The target was a Nudix hydrolase domain-containing protein from the Parcubacteria group, possibly a single domain of it. Its binding site comprised a helical turn, Thr26 to Gln28, the adjoining strand residues Arg25, Arg29 and Phe30, a patch including Phe75 and Leu77, and the stretch from Ser100 to Gln105.

Target sequence: MTSKVSKSIGAIVVNDQHDVLLLFRTFQRFWEFPKEKPHPGESEDATLRRGLKEEIGVEKFEFIQPFREEVYFDFQLGDEMINRQITYFAVHTNDSIKISEEHSQVGWFTFEKAKERLQFDNYRRLVDKLQTVLPKSPFKRA

The binder was an antibody Fv. Its residues are marked HC (heavy chain) or LC (light chain) and numbered sequentially along each chain; unmarked residues are the target's.

Starting design: VH: QVQLKESGPGILQPSQTLSLTCSFSGFSMSTPGIAVSWIRQPSGKGLEWLAHIWWNDKKYYNPSLKSRLKISKDTSNNQVFLKITSVDTADTATYYCVQHPNDYWGQGTSVTVSS VL: DIVLTQSPGSLAVSLGQRATISCRASESVFDDIFLNLHWYQQKPGQPPKLLIYRASILESGIPDRFSGSGSRTDFTLTINPVEADDVATYYCQQINQYPWTFGAGTKLEIK

This is the structural model for those sequences.
Amino acid sequence: MTSKVSKSIGAIVVNDQHDVLLLFRTFQRFWEFPKEKPHPGESEDATLRRGLKEEIGVEKFEFIQPFREEVYFDFQLGDEMINRQITYFAVHTNDSIKISEEHSQVGWFTFEKAKERLQFDNYRRLVDKLQTVLPKSPFKRA
Amino acid sequence: QVQLKESGPGILQPSQTLSLTCSFSGFSMSTPGIAVSWIRQPSGKGLEWLAHIWWNDKKYYNPSLKSRLKISKDTSNNQVFLKITSVDTADTATYYCVQHPNDYWGQGTSVTVSS
Amino acid sequence: DIVLTQSPGSLAVSLGQRATISCRASESVFDDIFLNLHWYQQKPGQPPKLLIYRASILESGIPDRFSGSGSRTDFTLTINPVEADDVATYYCQQINQYPWTFGAGTKLEIK
């Protein structure tokens, strides 16, 4: 049995109303957060900025801190074990979202509706953790 | 309720252009993330993916037939089209349209290219 | 192109027994998250019907006597127990890379 580690950088993206952005992978029927694999030597910050631009067209954002959470997945593929780690940051943006058809459709969801769509307990726990660090009121009132 | 229905000429001659229409209801090609594929199946044989078109009009073709295929859509009339130029007897098959992500299939339309 | 090789080409199984259908891909269909391999059932005169997506996820409305498993290149569809309604041809499909490709099919019959 061999073991391989795969690392990615992702973001939980929040708007002024505290809605969470989810992406839908059409052919895999799966709701997820935006994420990206680092290039060799690329920092977490650089990977995140590139990934947000490429996947959802977001260039202007602010980090929501403190929030840096690691999520782990193990995949058993025959004799091979794949250990996947995704490090999630939380960001706030007012940019318009632009997706490609190959990667997803997009939706803004309340925290509760986001958790209904997410298939993994660890993703739902990320949303819960984010709620603990957000202001009690929306960033801006309409 | 999602429904798709293919229509075509039934029979045509070699060298002609095959024109197929997928008419559907229960979804719209204006919805982000929706795609429609064309897949064919010769009688008693396997399935071959031909092309698909995304809601934003991006198109992908099977390279083995790409020079002969043209996919297009009419979003307002809930239709997707496929043209296959210069048909031969090898193009004889049942042709299906398929909606993604929900994997709804039409009933198929039989096309015979008679020699 | 990813070539999918199904075996056996045909299979006869007694009612109530287990049927096992194999699909081998010429290249990995794992995209670092998902196994992009689907299983379809097709009865004569009908379009294919999706049974299993992402190698192992049962489509809504499909009985749990159907199951799928596999690794990067080697996949199995299992029907247990086989019922009369399962007489059909079964296809695997990969959507890991273009062009999307299908296996040649496995015909299941009742012994």
């Amino acid at each position: 049995m061999t073991s391989k580690v795969s690392k990615s950088i992702g973001a939980i993206v929040v708007n002024d109303q505290h809605d969470v952005l989810l992406l839908f992978r059409t052919f895999q029927r799966f709701w997820e957060f935006p994420k990206e694999k680092p290039h060799p030597g690329e920092s977490e910050d650089a990977t995140l900025r590139r990934g947000l631009k490429e996947e959802i067209g977001v260039e202007k954002f602010e980090f929501i801190q403190p929030f840096r959470e690691e999520v782990y997945f193990d995949f058993q593929l025959g004799d091979e074990m794949i250990n996947r780690q995704i490090t999630y940051f939380a960001v706030h943006t007012n940019d318009s979202i632009k997706i490609s058809e190959e990667h997803s459709q997009v939706g803004w969801f309340t925290f509760e509706k986001a958790k209904e769509r997410l298939q993994f307990d660890n993703y739902r726990r990320l949303v819960d953790k984010l709620q603990t660090v957000l202001p009690k009121s929306p960033f801006k009132r309409a | 309720q999602v429904q798709l229905k293919e229509s075509g000429p039934g029979i045509l001659q070699p060298s002609q252009t095959l024109s197929l229409t997928c008419s559907f209801s229960g979804f719209s090609m204006s919805t982000p993330g929706i795609a429609v594929s064309w897949i064919r199946q010769p009688s008693g044989k396997g399935l071959e993916w031909l092309a698909h078109i995304w809601w934003n009009d991006k198109k992908y073709y099977n390279p083995s037939l790409k020079s002969r295929l043209k996919i297009s859509k009419d979003t307002s009339n809930n239709q997707v089209f496929l043209k296959i130029t210069s048909v031969d007897t090898a193009d004889t098959a049942t042709y299906y349209c398929v909606q993604h992500p929900n994997d709804y299939w039409g009933q198929g339309t039989s096309v015979t290219v008679s020699s | 192109d990813i070539v999918l090789t199904q075996s056996p080409g045909s299979l006869a199984v007694s009612l109530g027994q287990r049927a096992t259908i194999s699909c081998r891909a010429s290249e990995s269909v794992f995209d670092d998250i998902f196994l992009n391999l689907h299983w379809y059932q097709q009865k004569p005169g009908q379009p294919p019907k999706l049974l299993i997506y992402r190698a192992s996820i049962l489509e809504s409305g499909i009985p749990d006597r159907f199951s799928g498993s596999g690794s990067r290149t080697d996949f199995t569809l299992t029907i247990n127990p086989v019922e009369a309604d399962d007489v059909a041809t079964y296809y695997c499909q990969q959507i890991n890379q273009y062009p999307w490709t299908f296996g040649a099919g496995t015909k299941l019959e009742i012994k």

All structures and outcomes came from a prediction model and may not reflect real binding. Each step mutated the incumbent, the best design so far, and was compared with it.

## Step 1: HC 54 and 60

When HC W54F/Y60W was introduced, predicted affinity rose. The smaller ring of HC Phe54 stayed against Phe27 and exchanged Thr26 for Ser104, while HC Trp60 gave up the tyrosine's hydrogen bond to Glu101. HC Pro32 reached Gln105, and HC Trp55 hydrogen-bonded to the Ser104 backbone, suggesting a better seat against this flank. The pair was carried forward.

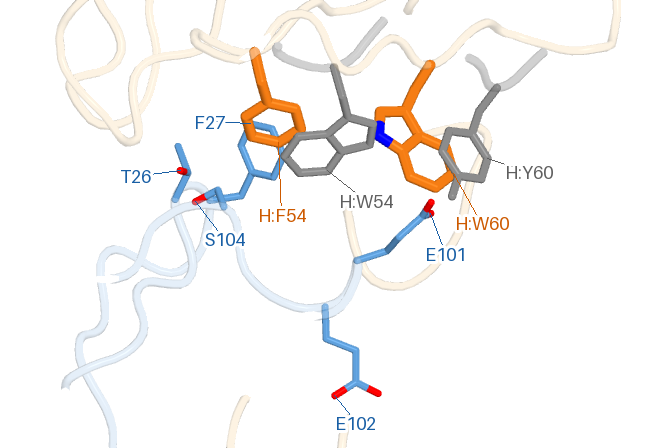
HC W54F/Y60W near Thr26, Phe27, Glu101 and Ser104, with old side chains gray, new ones orange and target residues blue. Throughout, dashed lines are the polar contacts of just the one model drawn; some don't hold up in repeat predictions, and the text doesn't count them.

## Step 2: HC 54, 102 and 103, LC 53

The computed effect of HC F54W/N102M/D103V with LC Y53T was unfavorable. HC Trp54 regained Thr26 and HC Met102 made a backbone hydrogen bond to Arg29, but HC Trp55 lost its bond to Ser104. LC Thr53, probably too short to replace a ring, scarcely reached Arg29. No one mutation could be blamed.

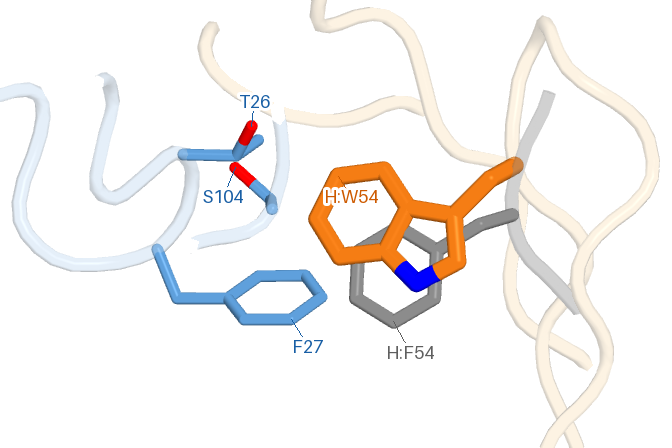
HC F54W beside Thr26, Phe27 and Ser104.

## Step 3: HC 52

HC H52I undermined the modelled interaction. The flat histidine ring had rested against Phe27, which the branched isoleucine only grazed. HC Ala35 also left Phe27, HC Gly33 lost its backbone hydrogen bond to Thr26, and HC Pro32 left Gln105. New contacts with Glu101 and Arg25 did not compensate, suggesting that the ring helped seat the target's helical turn.

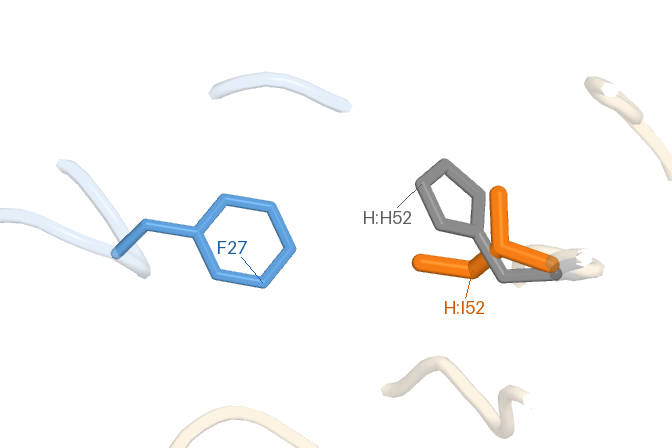
HC H52I beside Phe27, with the old binder laid onto the new pose.

## Step 4: HC 101, LC 34

The variant with HC P101D and LC F34L underperformed the incumbent in predicted binding. In CDR-H3, HC Asp101 hydrogen-bonded to Gln105 but surrendered the proline's packing against Phe24 and its backbone bond to Arg29. LC Leu34 no longer reached Arg25, and the salt bridge from LC Asp31 to that arginine broke. Losing either ring may have loosened the fit.

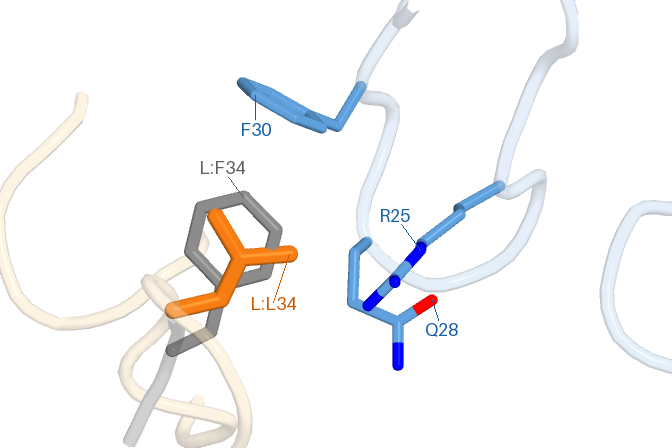
LC F34L among Arg25, Gln28 and Phe30.

## Step 5: HC 35 and 52

With HC A35F/H52W in place, expected affinity fell sharply. Both original residues had packed against Phe27, and the variant could not be placed reliably on the target. Enlarging both together plausibly filled the space that Phe27 needed.

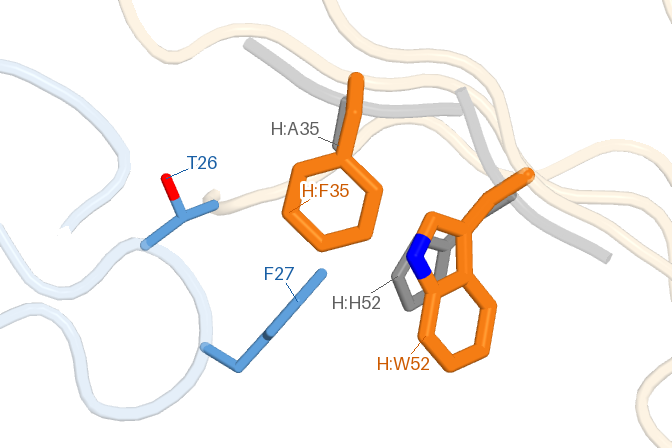
HC A35F/H52W near Thr26 and Phe27, with the variant laid onto the earlier design's pose.

## Step 6: HC 52 and 54, LC 54 and 95

HC H52D/F54S with LC R54H/I95W had a strongly unfavorable predicted effect. HC Ser54 lost Phe27 and Ser104, while HC Asp52 set a charge against the Phe27 ring. LC His54 kept the arginine's hydrogen bond to the Gln28 backbone but not its packing. LC Trp95 added a backbone bond to Gln28, which apparently could not offset the more polar surroundings of Phe27.

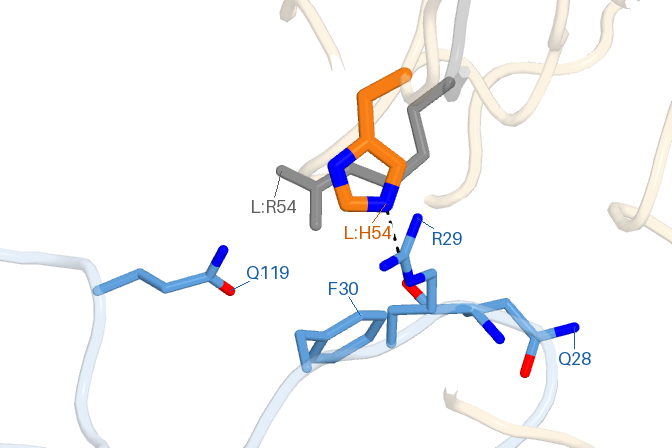
LC R54H near Gln28, Arg29, Phe30 and Gln119.

## Step 7: HC 58

HC K58W left the modelled interaction essentially undisturbed. The lysine had only brushed Ser100 and Glu101, whereas the tryptophan packed against both and against Ile99. Extra contact along this largely polar edge seemed to be worth little, and the incumbent stayed.

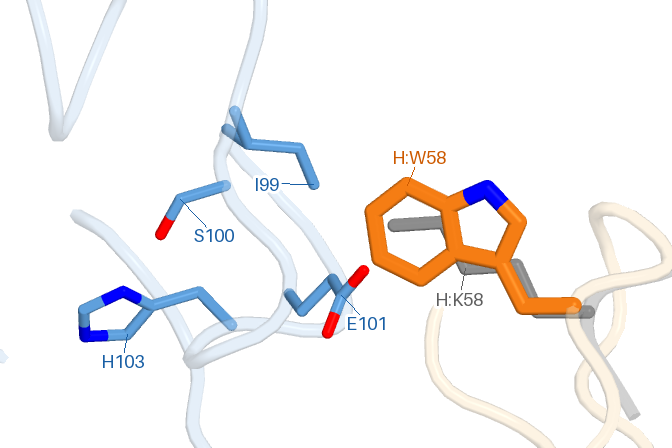
HC K58W alongside Ile99, Ser100, Glu101 and His103.

## Step 8: LC 31

The LC D31E variant outperformed the incumbent in computed binding. Surprisingly, the longer acid lost the salt bridge to Arg25 and made no lasting contact. LC Asp32 took over Arg25, releasing Lys37 and approaching the like-charged Glu32, while LC Phe30 gained Ile82. The benefit may have come from a resettling of CDR-L1, though the contacts did not clearly explain it. The mutation was kept.

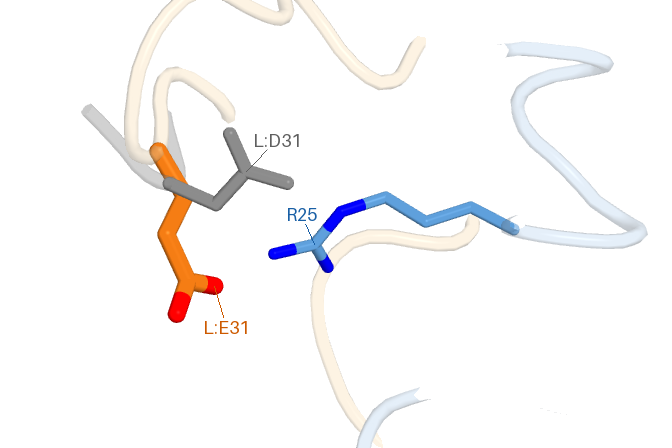
LC D31E near Arg25.

## Step 9: HC 54, LC 34, 36 and 95

When HC F54L and LC F34M/N36T/I95L went in, predicted affinity fell. HC Leu54 kept its partners, but LC Met34 lost Arg25, and LC Thr36 touched Gln28 without the asparagine's hydrogen bond. New backbone bonds to Phe27 and Gln28 did not make up the difference. As in step 4, a nonaromatic residue at LC 34 failed to cover Arg25, one possible cause.

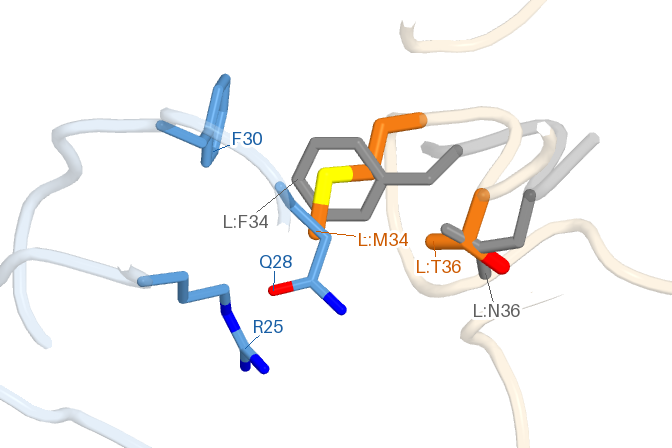
LC F34M/N36T beside Arg25, Gln28 and Phe30.

## Step 10: HC 54, LC 59

The modelled effect of HC F54D with LC E59G was unfavorable. HC Asp54 abandoned Phe27 and Ser104, and the glycine removed a framework-adjacent CDR-L2 salt bridge to Arg29. Either the lost nonpolar packing or the lost charge pair could have accounted for the decline.

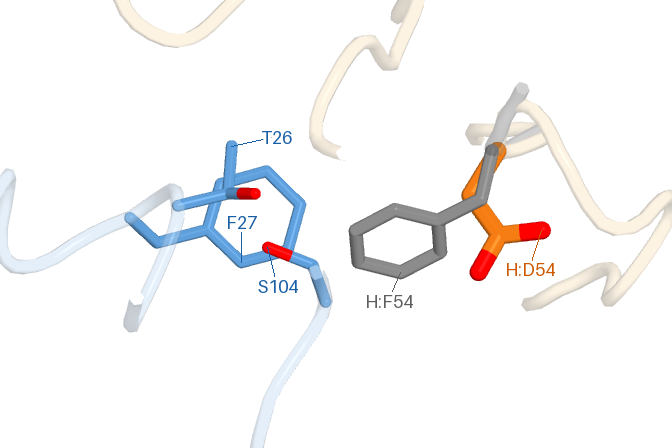
HC F54D near Thr26, Phe27 and Ser104.

## Step 11: HC 60

The reversion HC W60Y left the predicted interaction much as it was. The tryptophan had by now no stable contact, and the tyrosine merely grazed Glu101. The incumbent stayed, and the result hinted that the gain in step 1 owed more to HC Phe54.

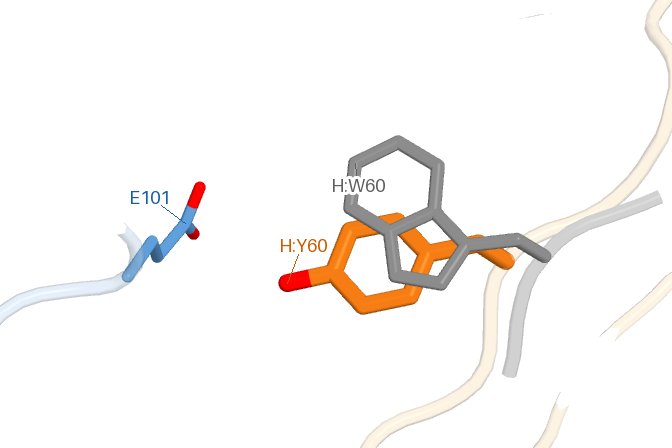
HC W60Y near Glu101.

## Step 12: LC 29

The LC V29L variant roughly paralleled the incumbent in expected binding. Neither side chain engaged the target, so this conservative change within CDR-L1 had little to act on. It was not retained.

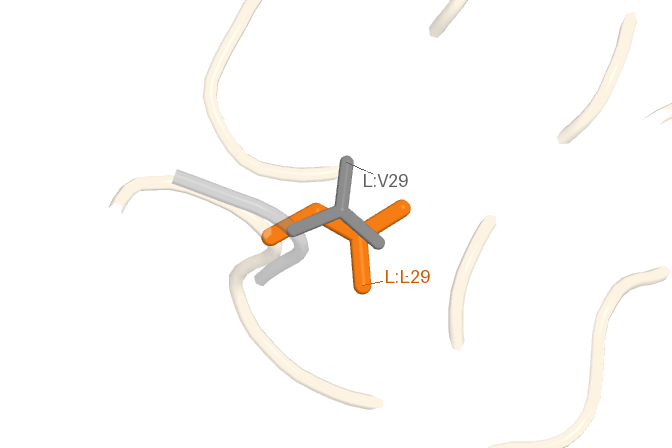
LC V29L, with no target residue close enough to be drawn.

## Step 13: HC 52, LC 33, 34 and 38

With HC H52L and LC I33F/F34Y/H38G, computed affinity dropped. LC Tyr34 added a hydrogen bond to Glu32, and LC Phe33 traded the target's Phe30 and Phe120 for Arg84 and Ile86. HC Leu52 and LC Gly38 both lost touch with Phe27. HC Pro32, HC Gly33 and HC Ala35 shed the same contacts as in step 3, making the missing HC 52 ring a likely contributor.

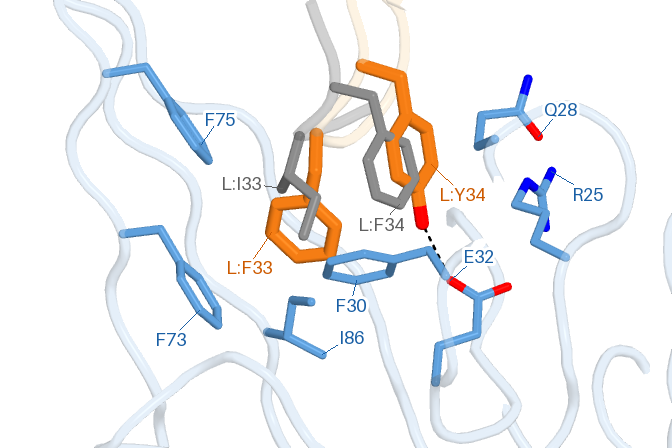
LC I33F/F34Y among Arg25, Gln28, Phe30, Glu32, Phe73, Phe75 and Ile86.

## Step 14: HC 34

The predicted effect of HC I34T was about null. Neither residue at this CDR-H1 position held on to the target, and a salt bridge between HC Lys58 and Glu101 disappeared at no evident cost. The incumbent was unchanged.

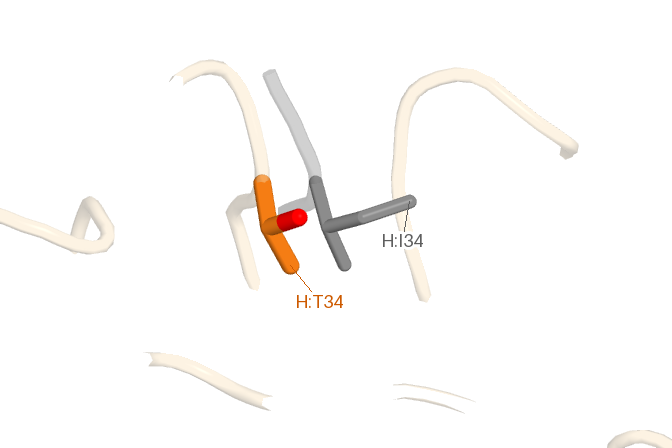
HC I34T, with no target residue near enough to be shown.

## Step 15: HC 34, 55 and 102, LC 100

HC I34T/W55T/N102D with LC W100F reinforced the modelled interaction. LC Phe100 preserved the CDR-L3 contact with Phe27, HC Phe54 gained Thr26, and LC Ile95 gained Gln28, although HC Ala35 left Phe27. HC Thr55 gave up the bond to Ser104, and HC Asp102 only skirted Arg29. Smaller side chains may have let the helical turn settle better, but only HC I34T had been tested alone, without effect. All four mutations were carried forward.

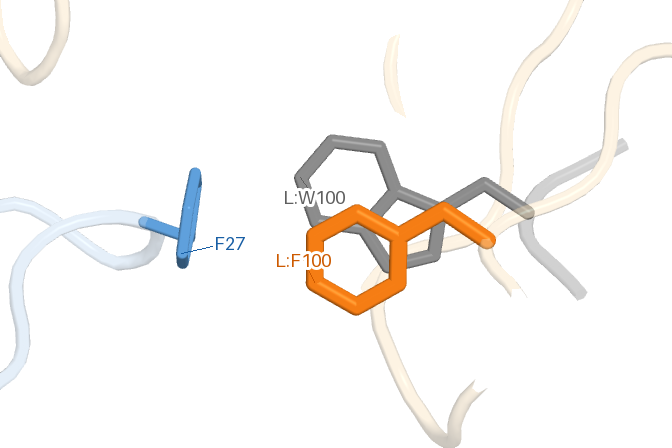
LC W100F beside Phe27.

## Step 16: HC 52, LC 53

The variant with HC H52F and LC Y53F about matched the incumbent in predicted binding. Unlike isoleucine or leucine, HC Phe52 stayed against Phe27, consistent with a preference for a modest ring. The framework residue LC Phe53 kept Arg29 and added Gln28, so the tyrosine hydroxyl seemed dispensable. Neither mutation was adopted.

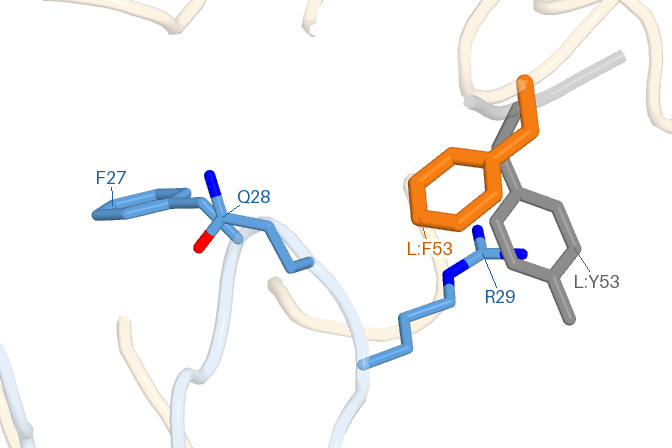
LC Y53F near Phe27, Gln28 and Arg29.

## Step 17: LC 53

LC Y53M left the computed interaction largely undisturbed. Methionine packed against Arg29, as tyrosine had, and also against Gln28. Since the short threonine of step 2 had barely reached Arg29, length appeared to matter here more than aromaticity. The incumbent stood.

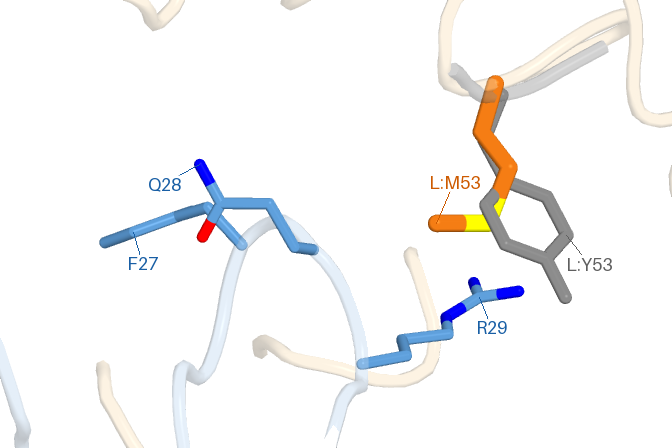
LC Y53M near Phe27, Gln28 and Arg29.

## The final design

The best design came from step 15 and carried HC I34T/W54F/W55T/Y60W/N102D and LC D31E/W100F. It was predicted to bind far better than the start, with a confidently modelled interface.

Final design: VH: QVQLKESGPGILQPSQTLSLTCSFSGFSMSTPGTAVSWIRQPSGKGLEWLAHIFTNDKKWYNPSLKSRLKISKDTSNNQVFLKITSVDTADTATYYCVQHPDDYWGQGTSVTVSS VL: DIVLTQSPGSLAVSLGQRATISCRASESVFEDIFLNLHWYQQKPGQPPKLLIYRASILESGIPDRFSGSGSRTDFTLTINPVEADDVATYYCQQINQYPFTFGAGTKLEIK

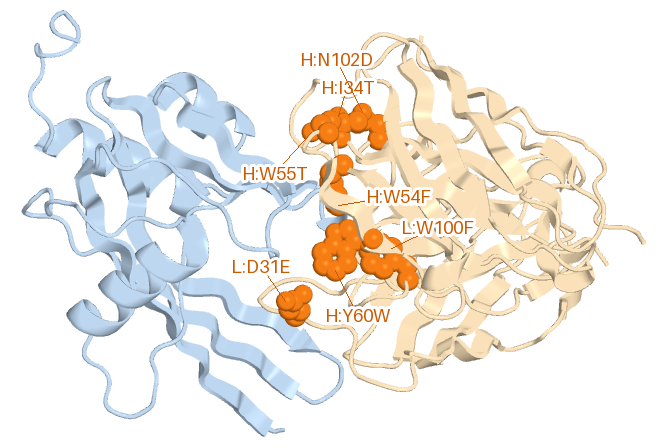
The final complex, with the target pale blue, the binder pale orange and side chains that differ from the start as orange spheres.

## What the target wants

The predictions favored a roomy, largely aromatic enclosure for Phe27, formed by HC His52, HC Phe54, HC His100, LC Ile95 and LC Phe100. HC 52 suited histidine or phenylalanine, and HC 54 was phenylalanine in every improved design. Around this center, the favored designs kept backbone hydrogen bonds from HC Gly33 to Thr26 and HC Pro101 to Arg29, and polar partners for Gln28 in LC Asn36 and LC Arg54.

They also kept nonpolar CDR-L1 residues, with LC Phe30 and LC Ile33 on the Phe75 patch and the LC Phe34 ring over Arg25. Salt bridges joined LC Asp32 to Lys35 and Arg84, LC Glu59 to Arg29, and LC Arg72 to Glu80. Glutamate was preferred to aspartate at LC 31, and tyrosine, phenylalanine or methionine served at LC 53.

The predictions argued against aliphatic residues at HC 52, small polar or acidic residues beside Phe27, and enlarging HC 35 and HC 52 together, although most of this evidence came from combined mutations. Added bulk facing Glu101 brought no expected gain.